Side-chain changes in a nanobody against acylphosphatase

How can a binder cover exposed hydrophobic side chains while also satisfying lysines, a glutamate and the polar backbone of a loop? This site on acylphosphatase from Chalcidoidea presents them all, and the binder facing them is a nanobody (VHH). All structures and binding effects here are model predictions, and experiments might show otherwise.

Target sequence: MIIVDFLKKFEVHSSLILIFLLLIRQYATPEEKMTTIGVNFEVFGKVQGVFFRKFTASKAKELGLNGWCMNTNDGTVRGYIEGNMSKIDEMKNWLQYIGSPKSSILKAEFKNEKGLNNLTYHNFTIKK

Starting nanobody: QLQLVESGGGLVQPGGSLRLSCEASGFTFSTNNNGWYRQAPGKQRELVAFINDDDDTYYADSVKGRFTISRDNAKNTVYLQMNSLRPEDTAIYYCAKIVRYKSGPSFEGKVYWGKGTPVTVSS

Here is the predicted structure of the unmutated complex.
Amino acid sequence: MIIVDFLKKFEVHSSLILIFLLLIRQYATPEEKMTTIGVNFEVFGKVQGVFFRKFTASKAKELGLNGWCMNTNDGTVRGYIEGNMSKIDEMKNWLQYIGSPKSSILKAEFKNEKGLNNLTYHNFTIKK
Amino acid sequence: QLQLVESGGGLVQPGGSLRLSCEASGFTFSTNNNGWYRQAPGKQRELVAFINDDDDTYYADSVKGRFTISRDNAKNTVYLQMNSLRPEDTAIYYCAKIVRYKSGPSFEGKVYWGKGTPVTVSS
Repeated sequence: MIIVDFLKKFEVHSSLILIFLLLIRQYATPEEKMTTIGVNFEVFGKVQGVFFRKFTASKAKELGLNGWCMNTNDGTVRGYIEGNMSKIDEMKNWLQYIGSPKSSILKAEFKNEKGLNNLTYHNFTIKK
Repeated sequence: QLQLVESGGGLVQPGGSLRLSCEASGFTFSTNNNGWYRQAPGKQRELVAFINDDDDTYYADSVKGRFTISRDNAKNTVYLQMNSLRPEDTAIYYCAKIVRYKSGPSFEGKVYWGKGTPVTVSS
């Protein structure tokens, strides 16, 4: 029995149908509504002088993520990634545990995670 | 099958020492990137110590000078020597092995975890 047929049978007012459909959409597609997120990151450990930024850019492009990364004066790599939520989760795992071949990651921190209506970057770049 | 087995945990008084062991088996590749992580009740898992293929070591600030990571490649075993233990070191300690491999233009990776060995530091 289709929900639409059920609503017709009980002669539900059109405004109640709209509210019901909005509620279904809200609960039925949570991952689709949160498909685009952005997050800042900072990676600690042996992450400078080991091509970490180059491999980060390559991995981000592979996952279809936009943003940037840079070396800091504190010996860390800092950056920003935005894109599909499931791909952001894959990128977080890579930044936290995997990294470039010669890197040794002590930890990765993620801050300011938020949903985005639109992407704010068009590519992934390495900042000096 | 790929397996990491930790041992050497237990109950110890503050100021005491323990030596954890992590024996690896079933790995058909020679990567030797290993870490010790810990998770206290209600907290997230955190890195304690890491040793890479080149035998470079890294430590969390909270354990520097007290803990030493080492390995014996002939035994496929990684160790964590824990000295001057404190109550805040109480946690389940997990061994991890990071395997990296090339997939197209970038590197992929997988983290293999042991089952954990509990360490309790209490007077």

Residues are numbered sequentially along each chain, without an antibody numbering scheme.

1. What does G109V, in the binder's CDR3, do? The variant scores far below the starting design. G109 only grazes target I98, and with valine the binder cannot be placed reliably. There may be no room for a side chain, or the loop may need a backbone shape that glycine adopts most easily. G109 stays.

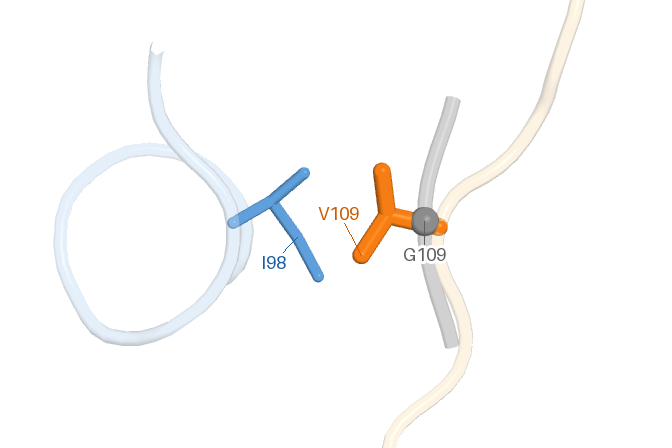
G109V beside target I98, overlaid on the earlier pose, with the old residue gray, the new one orange and the target blue. Throughout, dashed lines are the polar contacts of just the one model drawn; the text follows the consensus of the predictions, so the two can differ.

2. How does P105K, also in CDR3, fare? Predicted affinity is essentially unchanged, and proline is kept. The backbone of P105 hydrogen-bonds to target S58, whereas lysine only brushes that serine. Neither this bond nor proline's rigid ring appears essential.

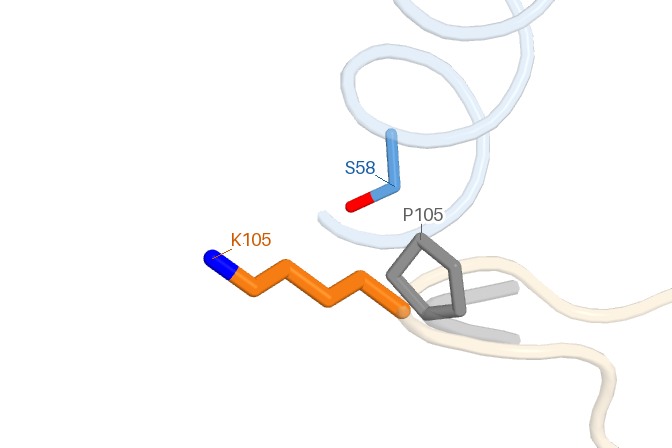
P105K with target S58.

3. What follows from S106Y at the next position? The variant scores about level with the start, so serine remains. Its hydrogen bond to target E62 gives way to tyrosine packing against the same glutamate, perhaps an exchange of similarly useful contacts.

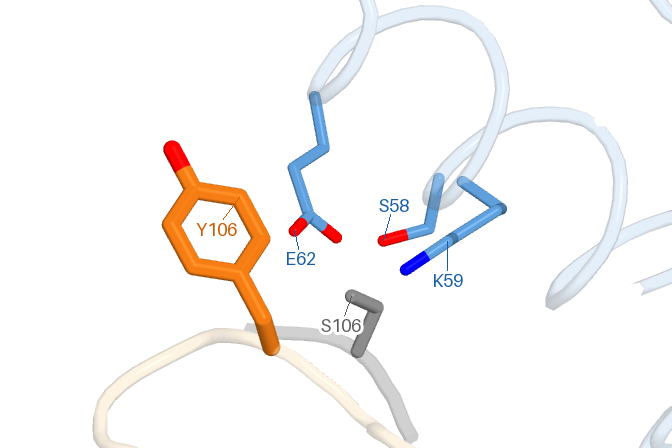
S106Y with target S58, K59 and E62.

4. Does E108Y, which removes a charge from CDR3, alter predicted affinity? Hardly at all, and the change is not kept. E108 forms a salt bridge with target K59 but also lies near the negative target E62. Tyrosine makes no lasting contact, so the loss of an attraction and a repulsion may cancel.

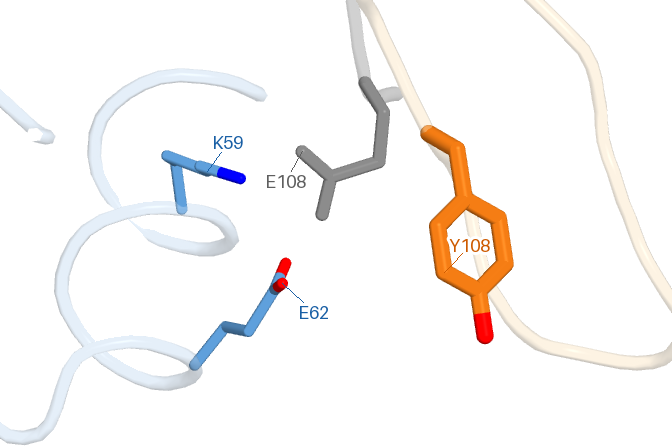
E108Y with target K59 and E62.

5. What happens with G109M? Predicted affinity decreases sharply, and glycine stays. In place of its light touch on target I98, there is no dependable binding arrangement. Methionine is flexible and unbranched, which suggests that branching alone does not explain valine's result.

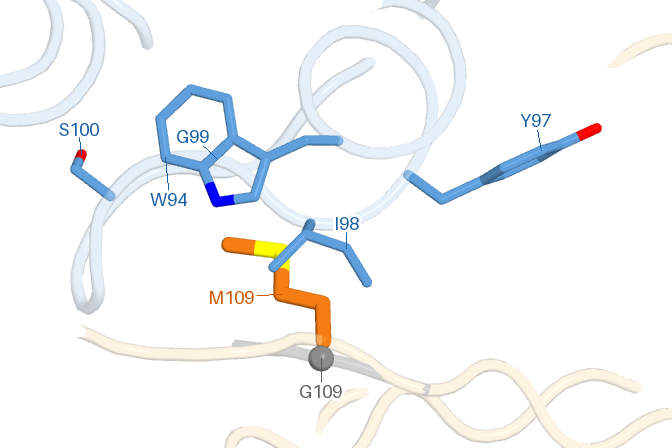
G109M overlaid on the earlier pose, with target W94, Y97, I98, G99 and S100.

6. How does Y58I, in CDR2, compare with the start? It scores far above it and becomes the best design so far. Tyrosine rests against target K46 and S104; isoleucine keeps S104 and exchanges K46 for L106. An aliphatic side chain against a leucine plausibly buries hydrophobic surface better than a ring against a mobile lysine.

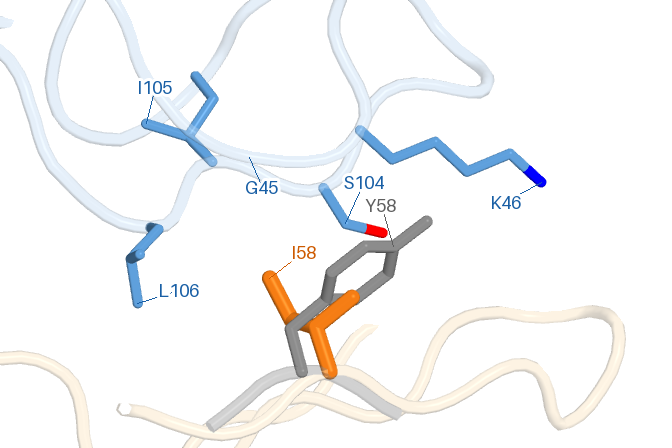
Y58I with target K46, S104 and L106.

7. With I58 in place, what is the effect of G109D? The variant scores far below the best design so far and is dropped. Glycine's faint contact with target I98 gives way to an uncertain placement of the binder. Aspartate probably brings the same geometric difficulty as valine and methionine, along with a charge near a hydrophobic residue.

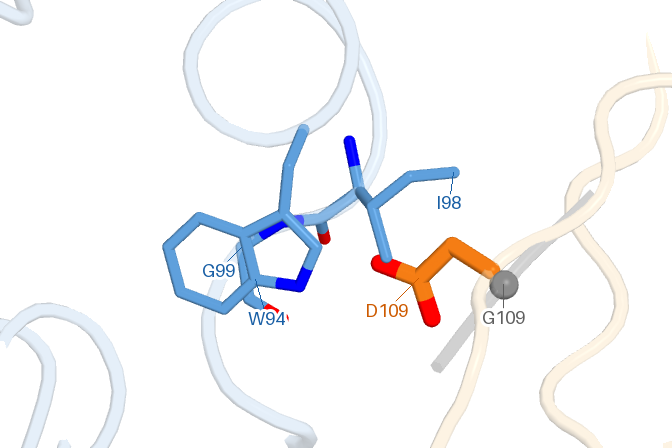
G109D overlaid on the earlier pose, with target W94, I98 and G99.

8. What about an aromatic ring there, G109F? Predicted affinity decreases greatly, so G109 is retained. Where glycine merely skims target I98, phenylalanine lies against target N93, Y97 and I98, but the binder shifts. Binder Y37 loses target Y97, binder L47 moves from target L106 to K107, and binder F50 moves from target S104 to L106. Binder N52 gains a hydrogen bond to the target S104 backbone. The new contacts apparently do not repay the displacement.

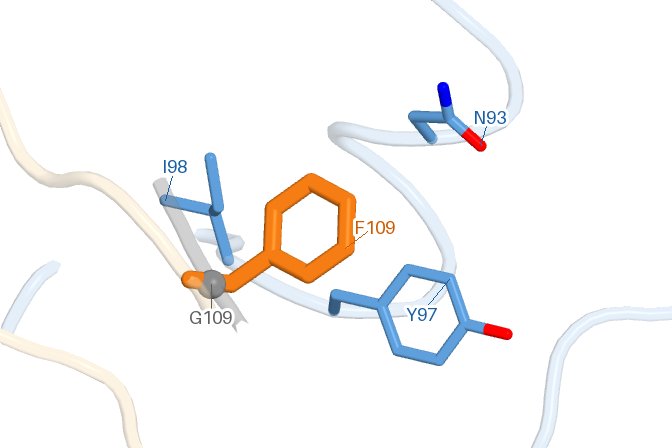
G109F with target N93, Y97 and I98, the old binder overlaid on the new pose.

9. Does R100K matter, given that it preserves the charge in CDR3? Predicted affinity increases, and K100 joins I58 in the best design so far. Both side chains lie against target I98 and P101 and hydrogen-bond to the backbone of target I98 and S103. Arginine also bonds to the backbone of target P101, and lysine here to that of S100. The compact ammonium group may fit this cluster of carbonyls better than a flat guanidinium.

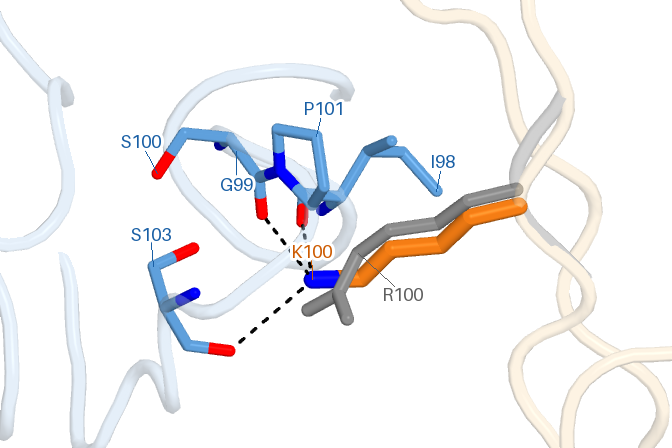
R100K with target I98, G99, S100, P101 and S103.

10. Where does E108S stand? It scores above the best design so far and is carried forward. The salt bridge to target K59 becomes a hydrogen bond, and the like charge near target E62 disappears. Serine seems to remove the repulsion while, unlike tyrosine, keeping hold of K59. Nearby, binder S106 trades a hydrogen bond to the target S58 backbone for packing against that residue.

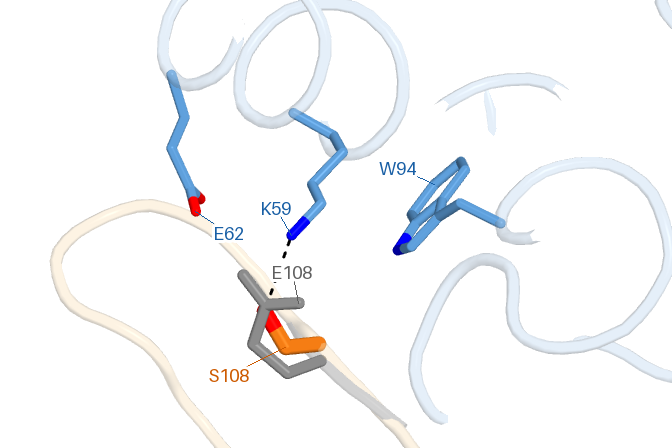
E108S with target K59, E62 and W94.

11. What does I58F do in CDR2? Predicted affinity decreases, and isoleucine stays. Like tyrosine, phenylalanine contacts target K46 and S104 and misses L106, which points to side-chain shape as a factor beyond tyrosine's hydroxyl. Binder N52 gains a hydrogen bond to target S104, while binder K100 loses one that it makes to the target P101 backbone in the best design so far.

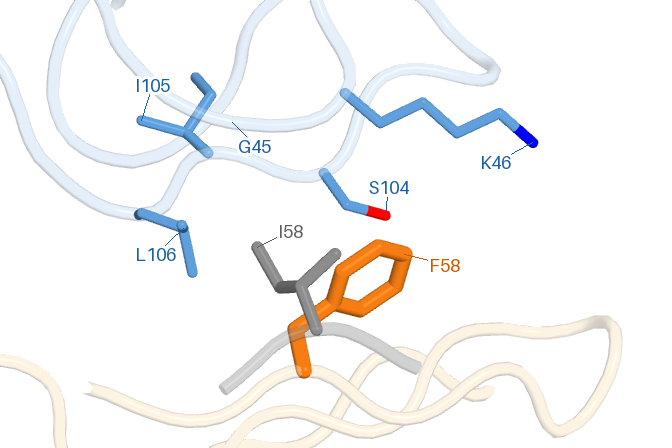
I58F with target K46, S104 and L106.

12. How does the binder respond to N52D in CDR2? It scores about the same, and asparagine is retained. N52 only brushes target K102 and S104, whereas aspartate forms a salt bridge with target K46. The cost of stripping water from the charge may offset that gain, as may the loss of binder K100's bond to the target P101 backbone.

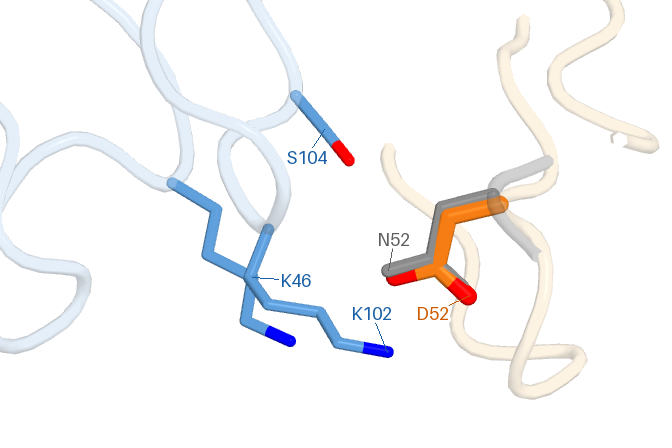
N52D with target K46, K102 and S104.

13. What comes of S108Y? This variant scores below the best design so far, so serine stays. The hydrogen bond to target K59 is lost, and tyrosine scarcely reaches K59 or E62. Binder S106 also loses its packing against target S58 and K59, although binder F107 gains contact with target S100. The result agrees with variant 4: tyrosine roughly matches glutamate, and serine scores above both.

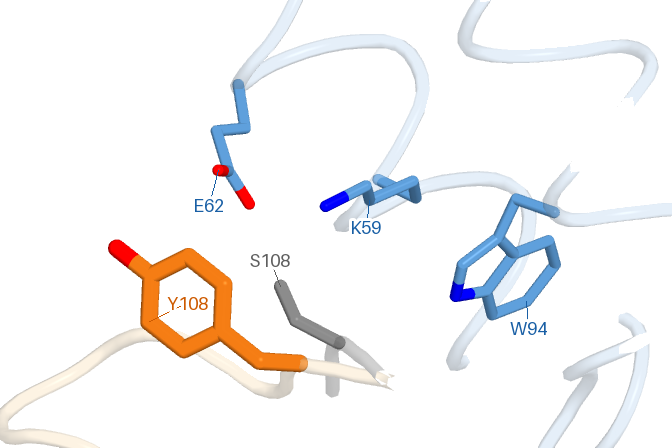
S108Y with target K59, E62 and W94.

14. What happens when F107Q replaces a CDR3 ring with an amide? Predicted affinity holds about steady, and phenylalanine is kept. Glutamine preserves the packing against target F55 and P101 and adds target S100, while its backbone still hydrogen-bonds to target W94. Covering this surface seems not to require an aromatic ring. Binder S106 switches from packing against target S58 to bonding with its backbone.

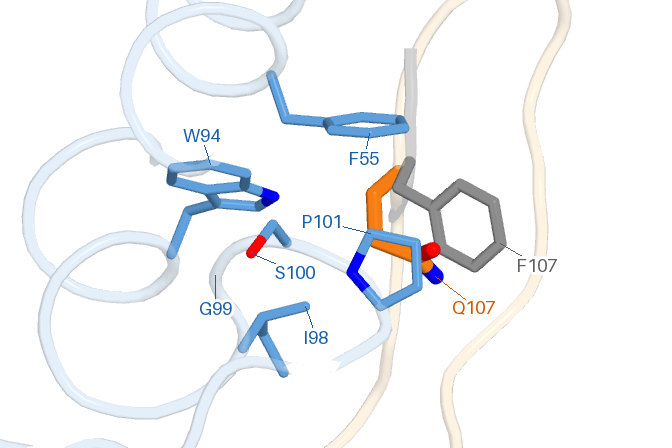
F107Q with target F55, W94, S100 and P101.

15. How does the isomeric change I58L compare? The two designs score alike, and isoleucine remains. Leucine meets the same target residues, S104 and L106, and the backbone of binder T57 gains a hydrogen bond to target K46. This supports the idea that aliphatic contact with L106 matters more than where the side chain branches.

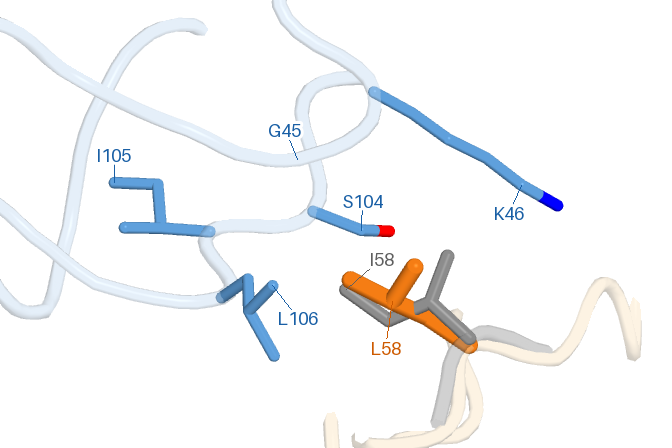
I58L with target K46, S104 and L106.

16. What is the effect of G109I? Predicted affinity decreases steeply, and glycine is kept. Its glancing contact with target I98 is replaced by a complex too uncertain to interpret. As with the other changes here, crowding or backbone strain is a likely cause.

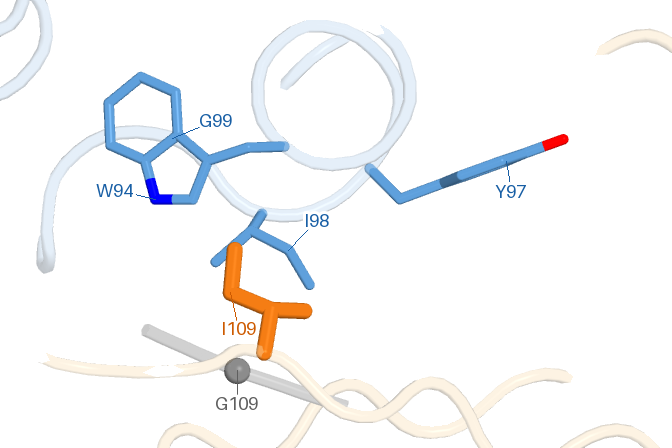
G109I overlaid on the earlier pose, with target W94, Y97, I98 and G99.

The best design overall is Y58I/R100K/E108S. It scores far above the start, and its interface is predicted with confidence.

Final nanobody: QLQLVESGGGLVQPGGSLRLSCEASGFTFSTNNNGWYRQAPGKQRELVAFINDDDDTIYADSVKGRFTISRDNAKNTVYLQMNSLRPEDTAIYYCAKIVKYKSGPSFSGKVYWGKGTPVTVSS

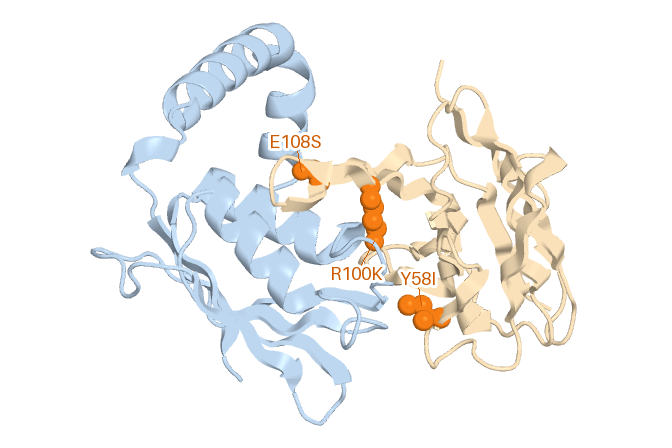
The final complex, with the target pale blue, the binder pale orange and the side chains changed by Y58I/R100K/E108S as orange spheres.

Against this target, the predictions favor isoleucine or leucine at binder position 58, to meet target S104 and L106. They favor lysine at 100, to bond with the target backbone between I98 and S103, and a small, neutral serine at 108, to engage target K59 without repelling E62. Position 109 calls for glycine.

Around these, the modelled interface rests on binder Y37, V111 and W113 against target Y97, binder L47 and F50 against target L106 and S104 respectively, and binder I98 against the target's own I98. Binder D54 and D56 form salt bridges with target K102 and K46. None of these binder residues is varied, so their individual worth is unknown. Positions 52, 105, 106 and 107 each tolerate the one alternative tried.

The predictions argue against aromatic rings at 58, glutamate or tyrosine at 108 and, most strongly, a side chain at 109, where aliphatic, acidic and aromatic replacements all score far below glycine.